# Nanobody substitutions at the surface of ribosome-binding factor A

The target was bacterial ribosome-binding factor A, a protein that helps the small ribosomal subunit mature. The site consisted mainly of two loops, bordered by helices and presenting both exposed backbone and hydrophobic side chains.

Target sequence: MFRYKRSERVQELLLEELSKMVQHELKDPRIGFVTLTRIDLTDNLKHARVFVSIMGTDQVREESLKGLNSAKGFLRSQLGKRLYLKAIPELDFKLDASGDQVDRITQLLRQIHKDDDE

Starting nanobody (VHH): EVQLVESGGGLVQAGGSLRLFCAASGFPFSRANFAWLRQAPGKRREWVAMIFVSGSIDYADSVKDRFTISRDNAKNTVSLQMNSLKPEDTAIYFCAARIVSPTDDVPAGEHWGQGTQVTVSS

One target loop contained P29, I31, G32 and F33, and the other ran from M55 to T57, just ahead of a helix bearing V60. Numbering is sequential along each chain and follows no antibody scheme. All structures and binding changes described here were predicted by computation, and none was observed experimentally.

## 1. D58→Q

With D58→Q in the binder's CDR2, predicted binding was essentially unchanged. Glutamine kept aspartate's packing against target T57 and V60 and still hydrogen-bonded to T57, though no longer to its backbone. The negative charge seemed dispensable, and the start remained the running best.

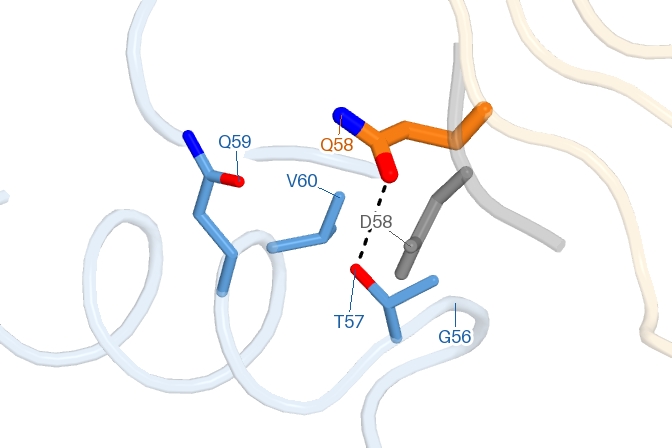
D58→Q beside target T57 and V60, with the old side chain gray, the new one orange and target residues blue. The close-ups each come from a single predicted structure, whose polar contacts are dashed; the text follows the consensus of the predictions, so the two can differ.

## 2. F52→V and V100→Y

Combining F52→V in CDR2 with V100→Y in CDR3 greatly reduced predicted binding. Binder F52 had rested on target G32 and V60, and V100 on target P29. The mutant could not be placed reliably, so its contacts were unknown.

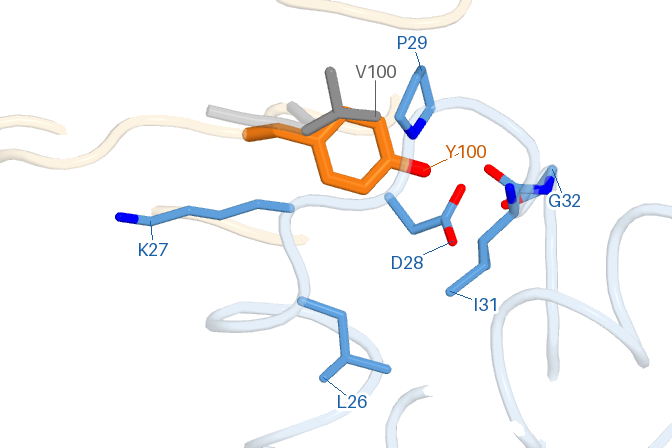
V100→Y near target K27, D28 and P29, overlaid on the earlier design's pose.

## 3. A97→F and V100→M

The CDR3 pair A97→F and V100→M was strongly disfavored by the calculation. Binder A97 had only grazed target F33, while V100 had lain against target P29. No dependable complex emerged, perhaps because one or both larger side chains did not fit.

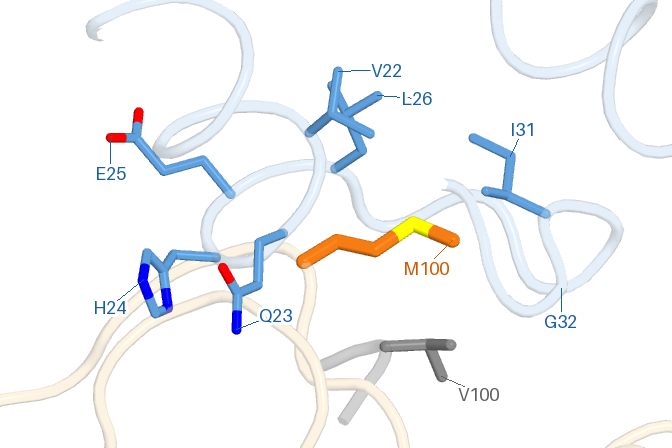
V100→M near target L26 and I31, overlaid on the earlier design's pose.

## 4. A108→F

A108→F in CDR3 left predicted binding about the same. Alanine had brushed target H24, and phenylalanine found no lasting partner for its ring. The substitution was not kept.

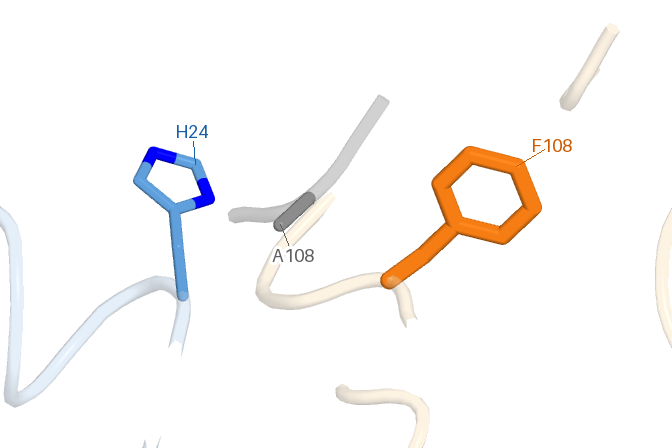
A108→F beside target H24.

## 5. P102→G and A108→P

Together, P102→G and A108→P in CDR3 were predicted to strengthen binding. Binder position 102 had no stable target contact before or after, but the new P108 packed against target K27, as did V100. Moving a proline may have reshaped the loop toward K27, although neither substitution was tested alone. This mutant became the running best.

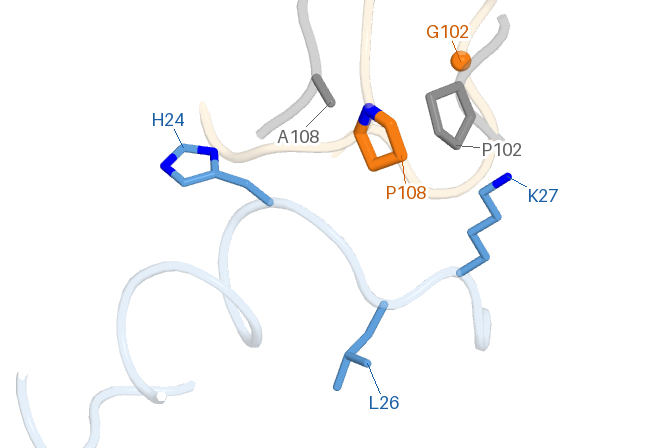
A108→P and P102→G with target H24, L26 and K27, the previous binder overlaid on the mutant's pose.

## 6. A35→L and D58→L

The modelled interface deteriorated sharply with A35→L in CDR1 and D58→L. Binder A35 had sat against target F33, and D58 had hydrogen-bonded to target T57. The mutant had no credible placement. Crowding at F33 and lost hydrogen bonding were both plausible causes.

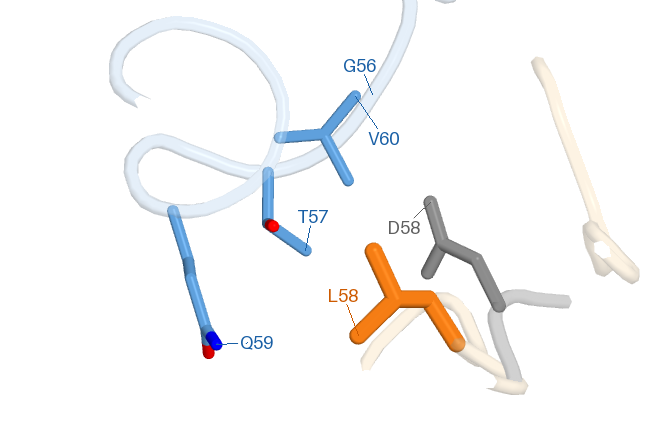
D58→L beside target T57, Q59 and V60.

## 7. F52→V and G109→N

Pairing F52→V with G109→N in CDR3 was expected to reduce affinity greatly. The substitutions removed the ring covering target G32 and V60 and added a side chain where glycine had skimmed target Q23 and H24. The binding geometry became too uncertain to interpret.

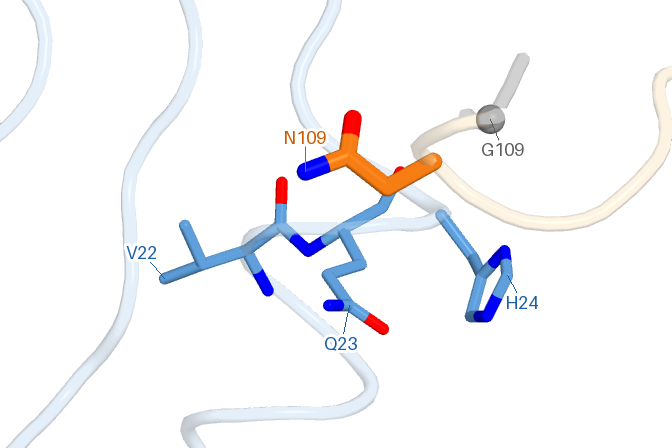
G109→N near target V22, Q23 and H24, overlaid on the earlier design's pose.

## 8. N33→M and V100→K

Predicted binding fell steeply with N33→M in CDR1 and V100→K. Binder N33 had hydrogen-bonded to the backbone of target P29 and I31, a role poorly suited to methionine. Lysine put a positive charge where valine had met target K27 and P29. Either could have hurt, but there was no reliable complex to inspect.

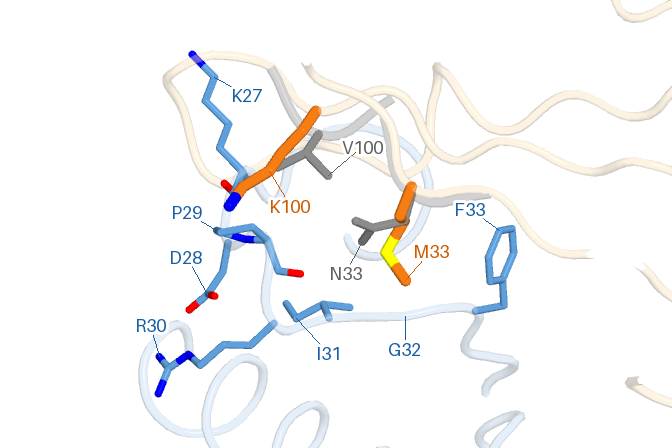
V100→K and N33→M near target K27, P29 and I31, overlaid on the earlier design's pose.

## 9. F52→V

On its own, F52→V was predicted to weaken binding severely. No trustworthy complex was obtained, probably because valine was too short to replace the ring against target G32 and V60. This substitution could therefore have accounted for mutants 2 and 7, leaving the effects of V100→Y and G109→N unresolved.

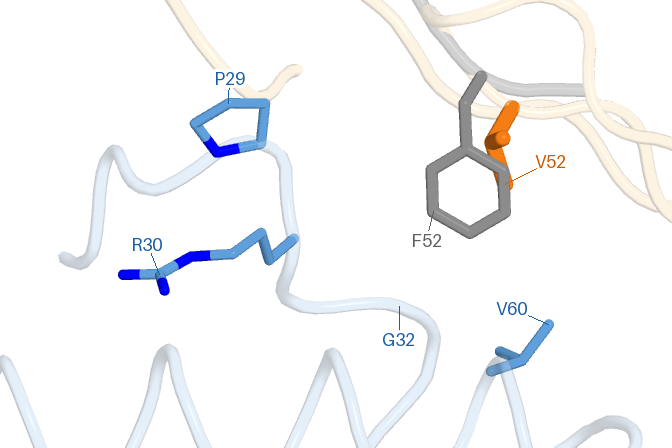
F52→V beside target G32 and V60.

## 10. D58→H

D58→H improved predicted binding. Histidine gave up aspartate's hydrogen bonds to target T57 in this model and packed against target Q59 and V60. Elsewhere, binder R44 gained a salt bridge with target D103, and M50 reached target G56. The ring may have suited the helix surface better, though these other contacts could also have contributed. H58 joined G102 and P108 in the running best.

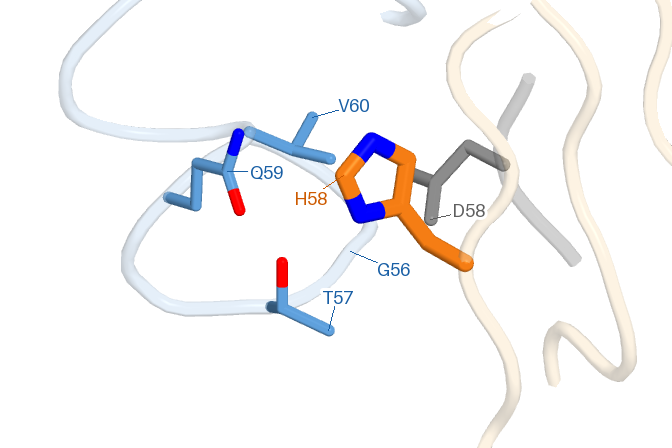
D58→H beside target T57, Q59 and V60.

## 11. A97→V and P108→T

The calculation favored A97→V with P108→T. Valine, like alanine, only grazed target F33. Binder P108 had by now been lying against target E25 and K27, whereas threonine hydrogen-bonded to the backbone of target H24 and E25. Binder V100 lost a contact with target D28. The new hydrogen bonds offered one explanation, but valine might also have steadied the base of CDR3. Both substitutions entered the running best.

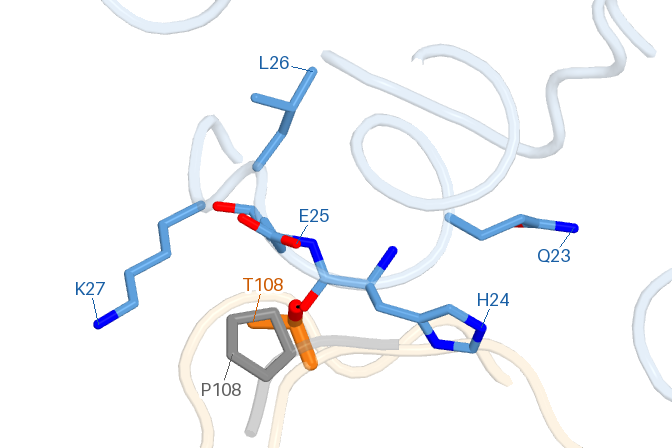
P108→T beside target H24, E25 and K27.

## 12. M50→Q and R98→Y

With M50→Q in CDR2 and R98→Y in CDR3, predicted binding was much reduced. Binder M50 had packed against target M55, G56 and V60. R98 had lain across target I31 and F33 while hydrogen-bonding to the backbone of V22 and L26, a double role that tyrosine probably could not fill. The mutant's placement was uncertain, and the two effects could not be separated.

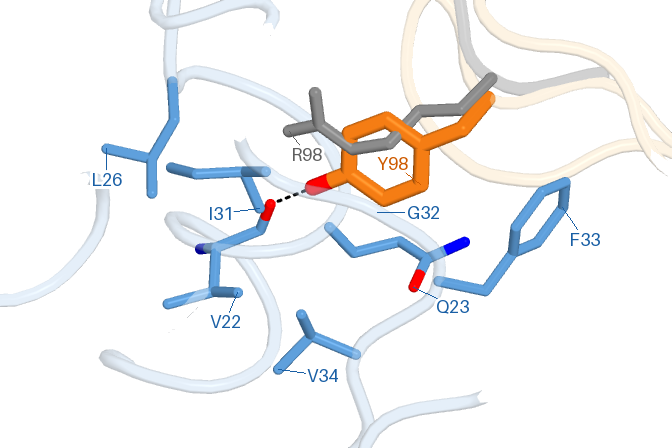
R98→Y among target V22, L26, I31 and F33.

## 13. N33→D and F52→L

N33→D and F52→L made the modelled interface deteriorate markedly. Aspartate, which lacks asparagine's amide donor, lost the hydrogen bonds to the backbone of target P29 and I31. Leucine lost the packing on target G32 and scarcely reached V60. Binder R98 gained bonds to the backbone of target I31 and G32, apparently too little to compensate.

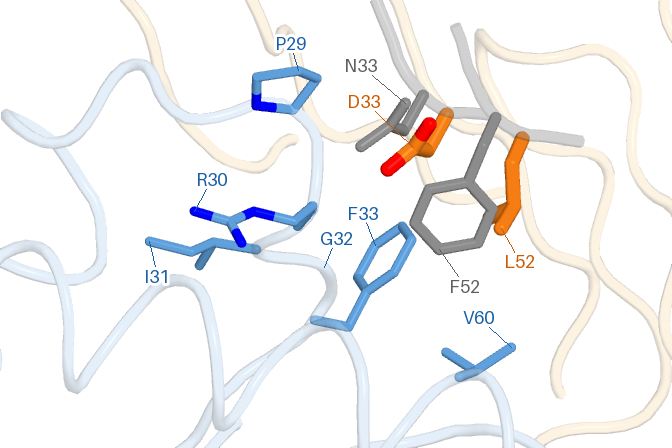
N33→D and F52→L beside target P29, I31, G32 and V60.

## 14. T108→P and G109→S

Predicted binding held roughly steady with T108→P and G109→S. Proline lost the bond to target E25 but packed against H24, with a backbone hydrogen bond there. Serine, like glycine, only skimmed target Q23 and H24, and binder W112 lost contact with target L109. Threonine thus appeared replaceable in this setting, but the running best stayed as it was.

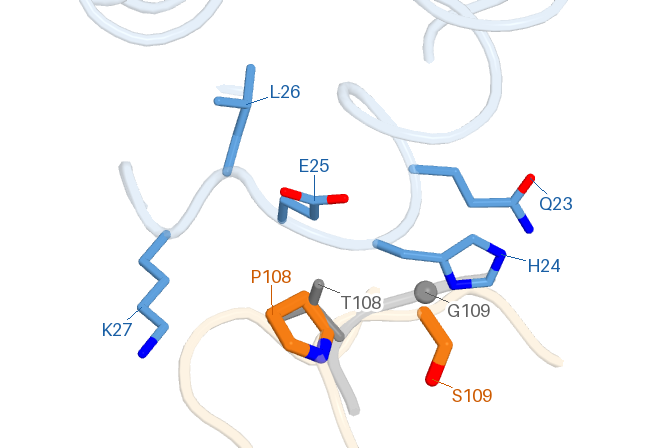
T108→P and G109→S beside target Q23, H24 and E25.

## 15. F52→W and H58→F

F52→W with H58→F was heavily disfavored by the calculation. Tryptophan kept contact with target G32 but lost V60. Phenylalanine packed against target T57, Q59 and V60 without the hydrogen bond to T57 that histidine made in the running best. Binder N33 also lost its bond to target I31, and T108 its bond to E25, suggesting that one or both rings had shifted the interface.

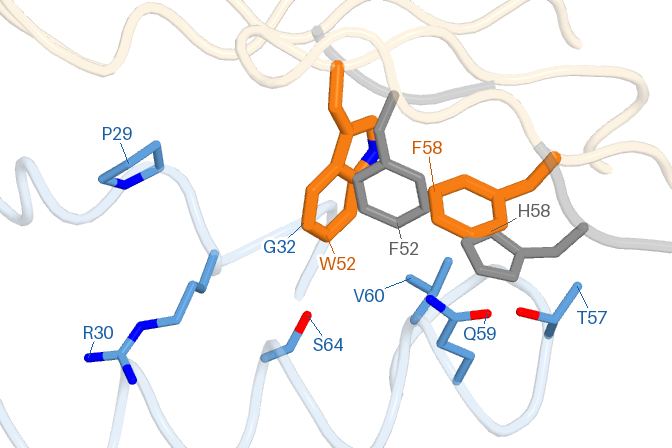
F52→W and H58→F beside target G32, T57, Q59 and V60.

## 16. M50→F

M50→F alone was expected to reduce affinity substantially. Phenylalanine retained methionine's contacts with target M55, G56 and V60 and added F33. However, binder R98 and T108 lost their bonds to the backbone of target L26 and E25, respectively, and W112 left target L109. The rigid ring may have gained local packing at the expense of the wider fit.

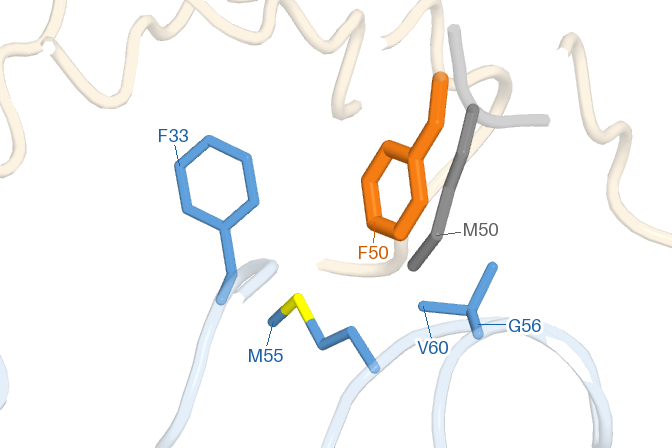
M50→F among target F33, M55, G56 and V60.

## 17. N33→W and V100→Q

A large drop in predicted binding followed N33→W and V100→Q. Tryptophan put bulk where asparagine had bonded to the backbone of target P29 and I31, and glutamine put a polar group where valine had packed against K27 and P29. Without a convincing complex, the cause remained unresolved.

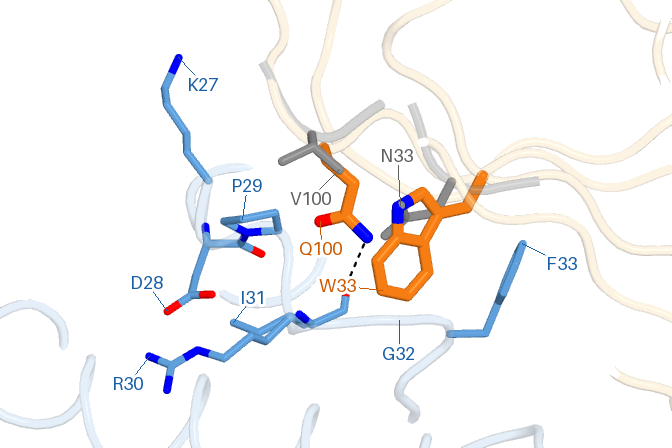
V100→Q and N33→W beside target K27, P29 and I31.

## What the predictions favored

The best design overall was mutant 11, carrying D58→H, A97→V, P102→G and A108→T relative to the start. Its predicted binding was greatly improved over that design, and its interface was modelled with confidence.

Final sequence: EVQLVESGGGLVQAGGSLRLFCAASGFPFSRANFAWLRQAPGKRREWVAMIFVSGSIHYADSVKDRFTISRDNAKNTVSLQMNSLKPEDTAIYFCAVRIVSGTDDVPTGEHWGQGTQVTVSS

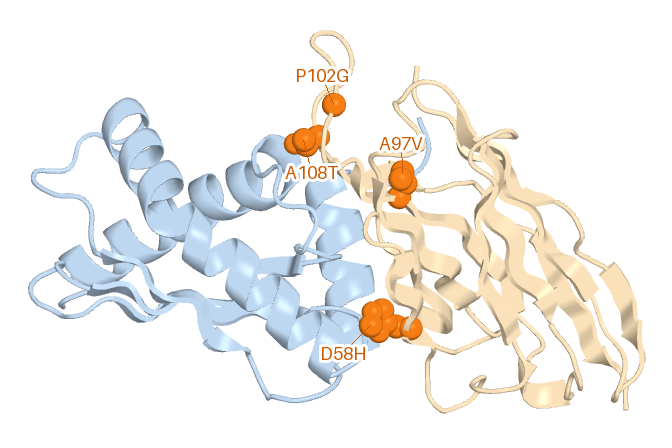
The whole final complex, with the target pale blue, the binder pale orange and side chains that differ from the start as orange spheres.

The predictions favored a binder that hydrogen-bonded to the target's exposed backbone. Binder N33 engaged target P29 and I31, R98 engaged V22 and L26, and T108 engaged H24 and E25, although proline at 108 served about as well alongside S109.

Nonpolar packing surrounded these bonds. The binder's small A35 and A96 accommodated target F33, flexible M50 joined framework L37 and W47 around target M55, and V100 met target K27 and P29. Position 52 appeared to need phenylalanine against target G32 and V60. At 58, histidine was preferred, offering both packing and a hydrogen bond, while R44 supplied a positive charge opposite target D103.

The calculation argued most directly against shrinking F52 to valine or replacing M50 with phenylalanine. Every mutant altering binder N33, A35, R98 or V100 was also strongly disfavored, though each carried a second substitution. Overall, the predictions favored preserving this closely fitted core, avoiding large added bulk within it, and varying more tolerant positions such as 58 and 108.